# A minibinder against a Streptomyces EF-hand protein

The target was an EF-hand domain-containing protein from Streptomyces: MNATQVDQAFSIIDANKNGTVTLAEITSALEDRQIDVDAGSLDTAFRELDKDGDGRLTHAEFSGFQMEPYKSSVGTTLAKLLA

The starting design was a 94-residue minibinder: SLERLEAIKRELERILRRYARTKPIEELVEIVKRYVESLGFRARVYGPYVDKRTGDSSYLIEARHPDGYRILTWLETRGGDTYFKIFARILPPQ

The site comprised helical target residues around L23, E31 and D43, an acidic loop from Q34 to D38, and another loop from D52 to R56. The binder faced it with a five-stranded sheet and adjoining loops. All structures and effects on binding described here were computed, and none was tested experimentally. Each design was compared with the baseline, the best design up to that point.

## The sheet face and neighboring loops

Once Y46W/E62R/F87M/L91K was introduced, the binder was predicted to bind far more weakly. No reliable pose emerged, so the new contacts were unknown. Binder Y46 and E62 had hydrogen-bonded to the target backbone at G40 and A39, while F87 had packed against target S28 and E31, and L91 against D36. The design was discarded.

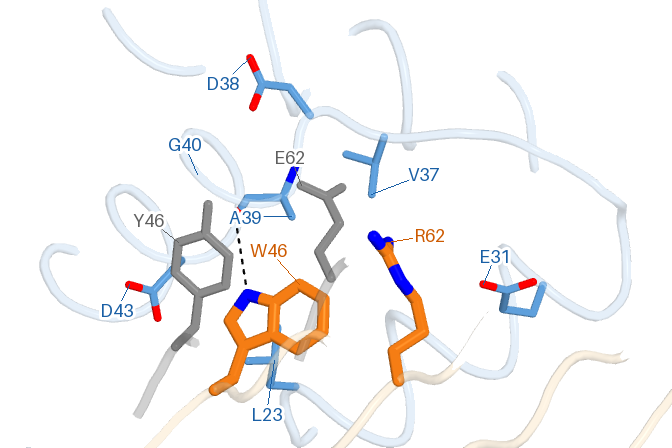
Y46W and E62R near target D38, A39, G40 and D43, with old side chains in gray, new ones in orange and target residues in blue. Throughout, dashed lines are the polar contacts of just the one model drawn; the discussion ignores those that don't recur across predictions.

The P48D/R53D/L60R/W74V form gripped the target less tightly in the model and was dropped. On strand 3, binder R60 gained a salt bridge to target D43, and the loop mutation R53D removed a like-charge pairing with target R56. However, P48D lost a backbone hydrogen bond to target R47, and V74 hardly reached the target, where W74 had covered L23 and A24. Lost packing may have outweighed the improved charge pairing.

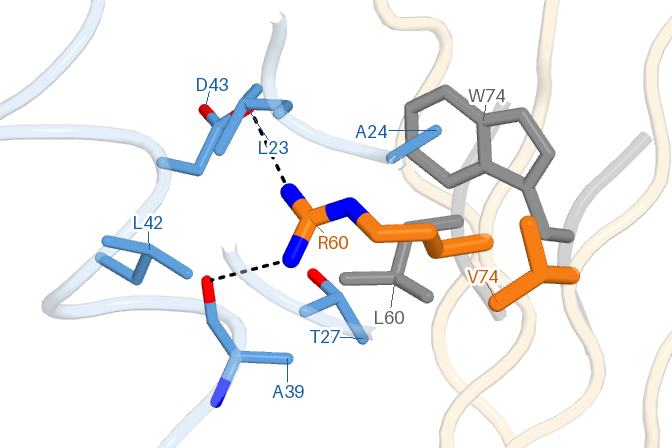
L60R and W74V near target L23, A24, T27 and D43.

The predicted affinity of the K52A variant came out about even with the baseline. This binder loop lysine had hydrogen-bonded to the backbone of target D52 and rested on G53 and D54, whereas alanine only grazed D54. The lysine's contacts apparently contributed little, though the baseline retained it.

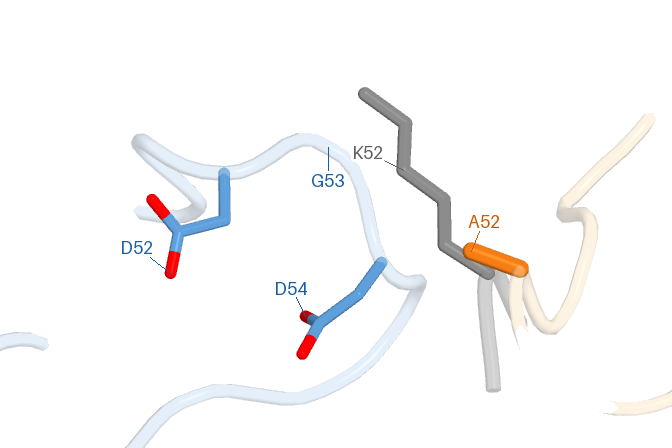
K52A beside target D52, G53 and D54.

## Around target E31 and D36

Relative to the baseline, R70K was predicted to favor complex formation. Both side chains reached from strand 4 to form salt bridges with target E31 and D36, so these bridges did not explain the gain. Nearby, binder R64 acquired a hydrogen bond to the backbone of target V37, perhaps given room by the slimmer lysine. This design became the baseline.

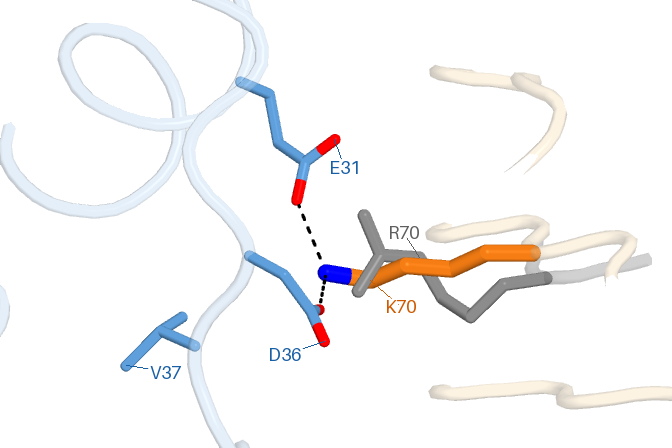
R70K with target E31, D36 and V37.

The binder was next altered by K52L/K70V/L72T/F87L, and its predicted grip loosened greatly. No dependable pose was found. Valine could not replace the salt bridges of binder K70, and smaller side chains succeeded L72 and F87, which had both packed on target E31. Removing charge and packing together was a plausible cause, and the mutations were rejected.

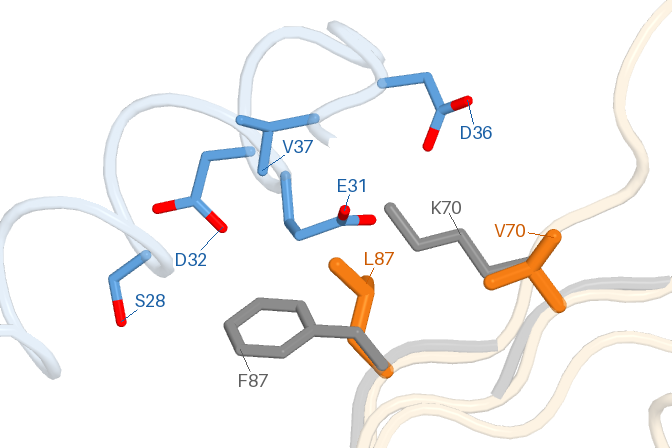
F87L and K70V laid onto the earlier pose, near target S28, E31, D32 and D36.

With R89L, the modeled complex seemed about as tightly bound as before. On strand 5, binder R89 had paired with target E31 and hydrogen-bonded to the backbone of Q34; leucine simply packed on Q34 and D36. New contacts elsewhere, including a salt bridge from binder K85 to target D32, may have compensated. The baseline kept R89.

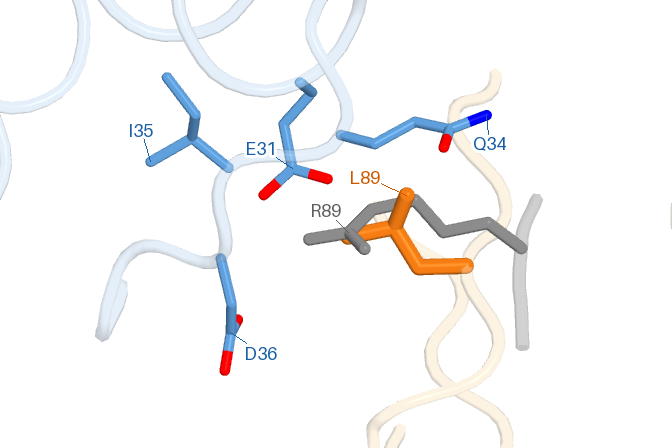
R89L near target E31, Q34, I35 and D36.

Once K70R/F87R was introduced, the binder became weaker by prediction. Binder R87 formed no salt bridge despite the acids nearby, retaining packing on target E31 but losing S28. Binder E62 also lost its hold on target A39. Since K70R undid an earlier gain, the decline could not be assigned to F87R alone. Neither mutation was kept.

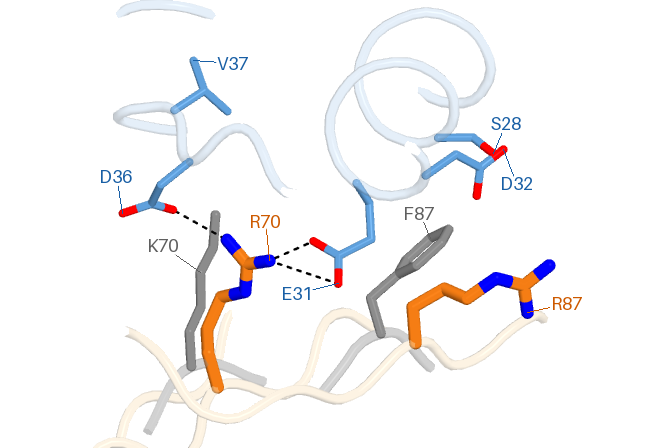
K70R and F87R near target S28, E31, D32 and D36.

## Strand 3 and the target backbone

The L60E form was predicted to grip the target far less tightly. Binder L60 had only brushed target T27 and A39, but the glutamate variant adopted a different pose, with E60 hydrogen-bonded to target T22 and close to the like charge of E25. The original arrangement probably accommodated a carboxylate poorly here, so leucine stayed.

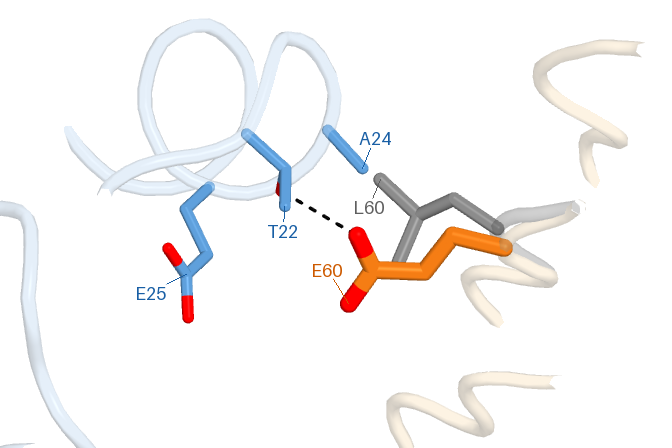
L60E near target T22, A24 and E25, with the old binder laid onto the new pose.

The computed affinity of the E62R variant fell far behind the baseline. Binder E62 lay near target D38, so reversing its charge might have looked helpful. Yet arginine made no salt bridge and lost the hydrogen bond to the backbone of target A39, while binder Y46, R64 and R89 lost their own bonds to the target backbone. A carboxylate can accept a hydrogen bond from a backbone amide, which arginine's side chain cannot, and that role apparently outweighed the repulsion. E62 was retained.

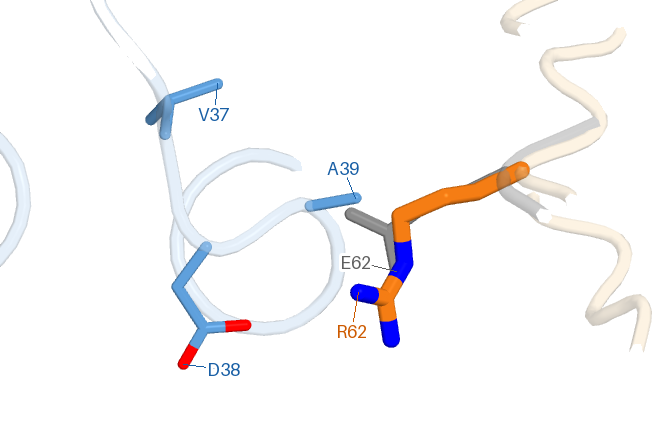
E62R beside target V37, D38 and A39.

Relative to the baseline, E62D/R64Y/F87H/R89I left predicted complex formation essentially unaffected. Binder D62 preserved the bond to target A39, consistent with the value of a carboxylate there. R64Y and R89I gave up salt bridges to target D36 and E31, respectively, while binder H87 hydrogen-bonded to both acids. Gains and losses may have canceled, and the baseline stood.

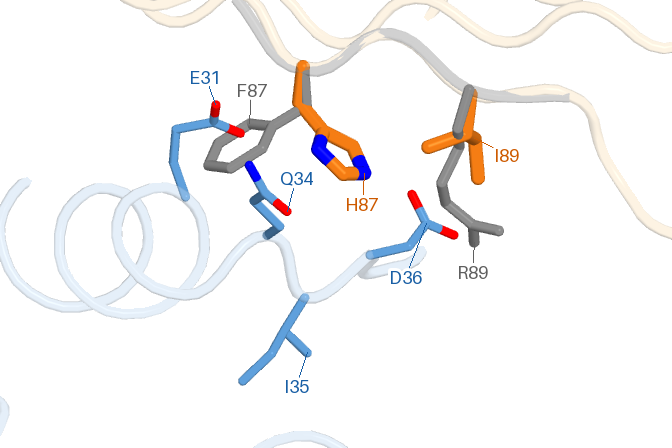
F87H and R89I near target E31, Q34 and D36, with the old binder laid onto the new pose.

## Around the target's L23 and D43 helices

The binder was altered by Y49K/D51W on strand 2, which greatly loosened its modeled grip. Binder Y49 had packed on target L23 and R47 and hydrogen-bonded to D43; lysine paired with D43 but left L23 and brought positive charge near R47. Binder W51 packed on target F46, R47 and G55, at the cost of the salt bridge to R56. The pose shifted, and binder Y46 lost contact with target A39 and D43. The new interactions seemed a poor exchange, and the pair was discarded.

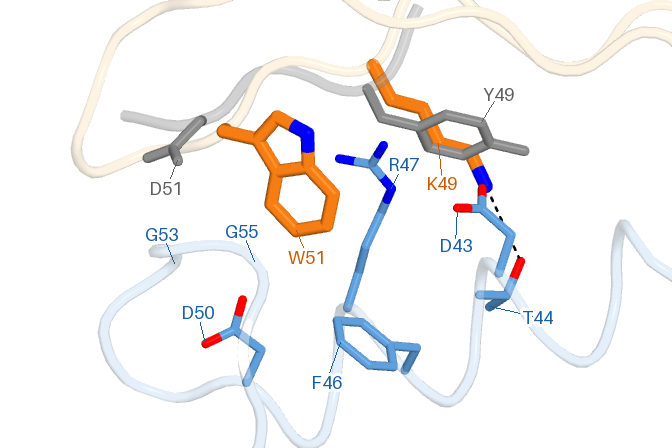
Y49K and D51W near target D43, F46, R47 and G55, with the old binder laid onto the new pose.

With Y46F/W74I, the complex was predicted to be more tightly bound. On strand 1, binder F46 kept the ring packing on target A39, G40 and D43 without tyrosine's hydrogen bond. On strand 4, I74 rested on target T27 rather than L23 and A24. Binder L60 now packed on L23, and binder R44 paired with target D38. The smaller side chains may have let the sheet seat better, although neither mutation was tested alone. Both entered the baseline.

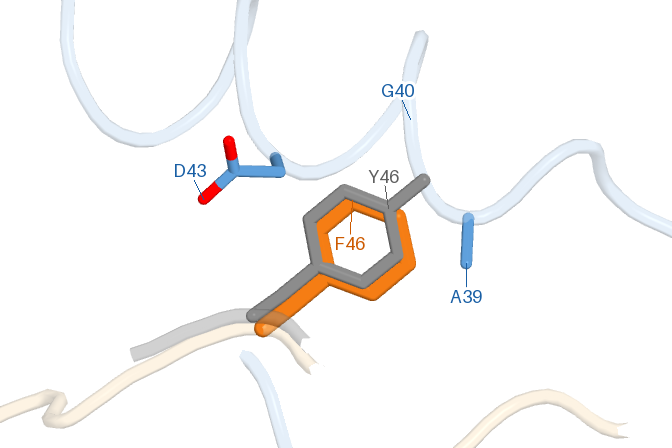
Y46F beside target A39, G40 and D43.

## The interface core and its surroundings

Once P24S was introduced, the binder was predicted to be neither tighter nor weaker. Neither residue at this binder loop position made lasting contact with the target, which fitted the outcome. Binder P48 gained a backbone hydrogen bond to target R47 without evident benefit, and proline remained at position 24.

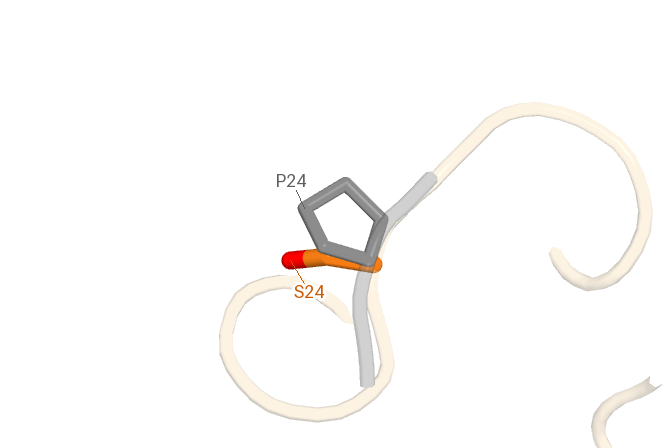
P24S, with no target residue close enough to be drawn.

The L60I form gripped the target about as tightly in the model. Isoleucine packed on target L23 and T27 just as leucine had, suggesting that either branched aliphatic side chain suited this patch. The baseline was unchanged.

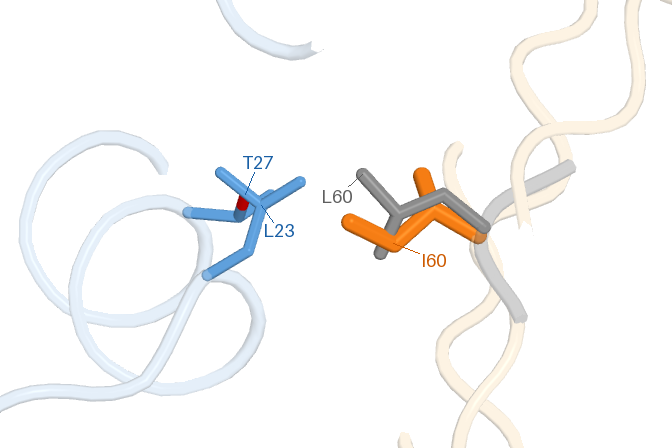
L60I with target L23 and T27.

The predicted affinity of the K52H/E62K/L72N/K85T variant came out far behind, and it was set aside. No credible pose was obtained. E62K removed the carboxylate that bonded to target A39, echoing E62R, and L72N put a polar amide where leucine had packed on target T27 and E31. These were likelier causes than changing binder K52, which had tolerated alanine, or K85, which scarcely touched target S28.

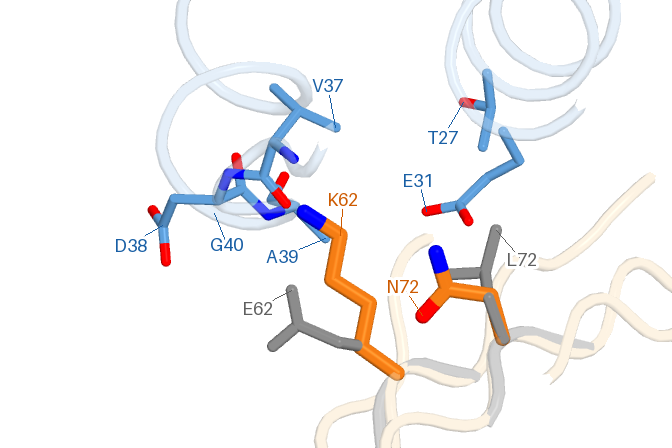
E62K and L72N laid onto the earlier pose, near target T27, E31, D38 and A39.

Relative to the baseline, D51A/L60Y/R64P/R89L was predicted to disfavor complex formation strongly. The binder found no well-defined pose. The mutations removed side chains that had formed salt bridges to target R56, D36 and E31, and put a bulky ring at the position facing L23 and T27. Proline could also have distorted strand 3. No single cause was isolated, and none of the mutations was carried forward.

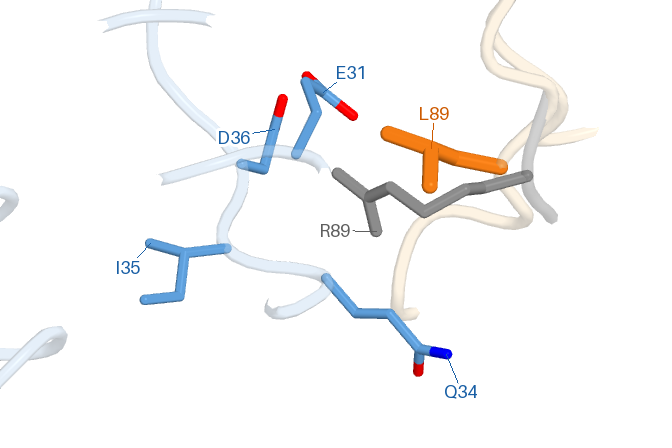
R89L laid onto the earlier pose, near target E31, Q34, I35 and D36.

The binder was altered by E3R/S58A/L60I/T82I, and its predicted grip tightened. Binder positions 3, 58 and 82, on helix 1 and strands 3 and 5, had no steady target contact before or after. I60 kept the packing on target L23 and T27, and had been neutral alone. Binder R89 gained a hydrogen bond to the backbone of target I35, but the contacts offered no clear explanation. The design became the baseline.

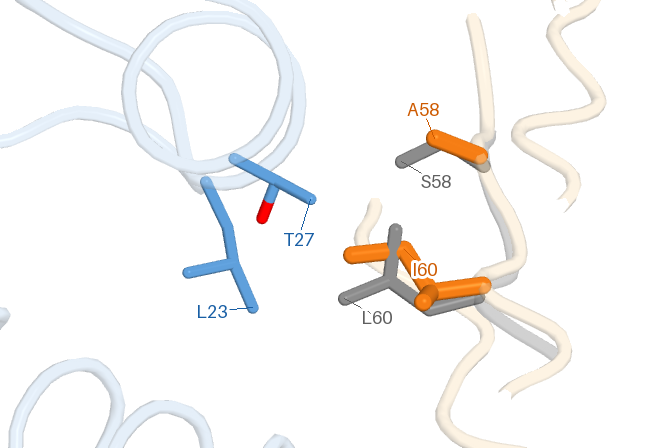
L60I and S58A, shown with target L23 and T27.

## What the target favored

The best design carried E3R/Y46F/S58A/L60I/R70K/W74I/T82I and was predicted, with a confidently modeled interface, to bind far better than the start: SLRRLEAIKRELERILRRYARTKPIEELVEIVKRYVESLGFRARVFGPYVDKRTGDSAYIIEARHPDGYKILTILETRGGDIYFKIFARILPPQ

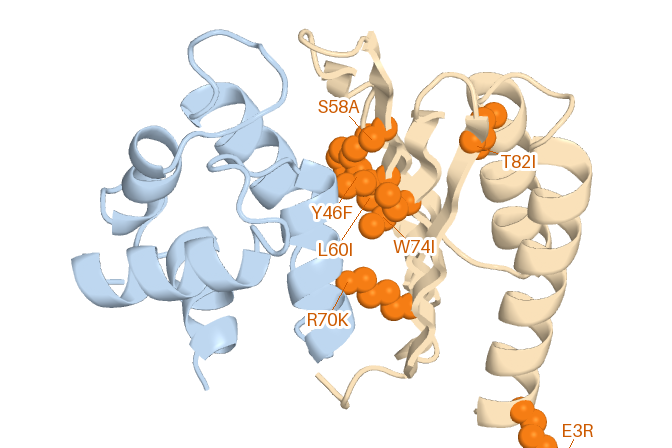
The final complex, with the target in pale blue, the binder in pale orange and side chains that differ from the start as orange spheres.

The predictions favored a nonpolar center, with leucine or isoleucine at binder position 60 against target L23 and T27, supported by L72 and I74. Around it, the best design placed rings at binder positions 46, 49 and 87 against the target's helices. Positive side chains met the target's acids: lysine, preferred to arginine at position 70, paired with E31 and D36, assisted by R44, R64, K85 and R89. Binder positions 52 and 89 each tolerated a nonpolar replacement.

Although the site was acidic, the predictions also favored a carboxylate at binder position 62 for the backbone of target A39, and the best design kept D51 opposite target R56. They argued against a positive residue at binder position 62, a charge at 60, replacing Y49 and D51 together, or stripping salt bridges and packing around target E31 at once.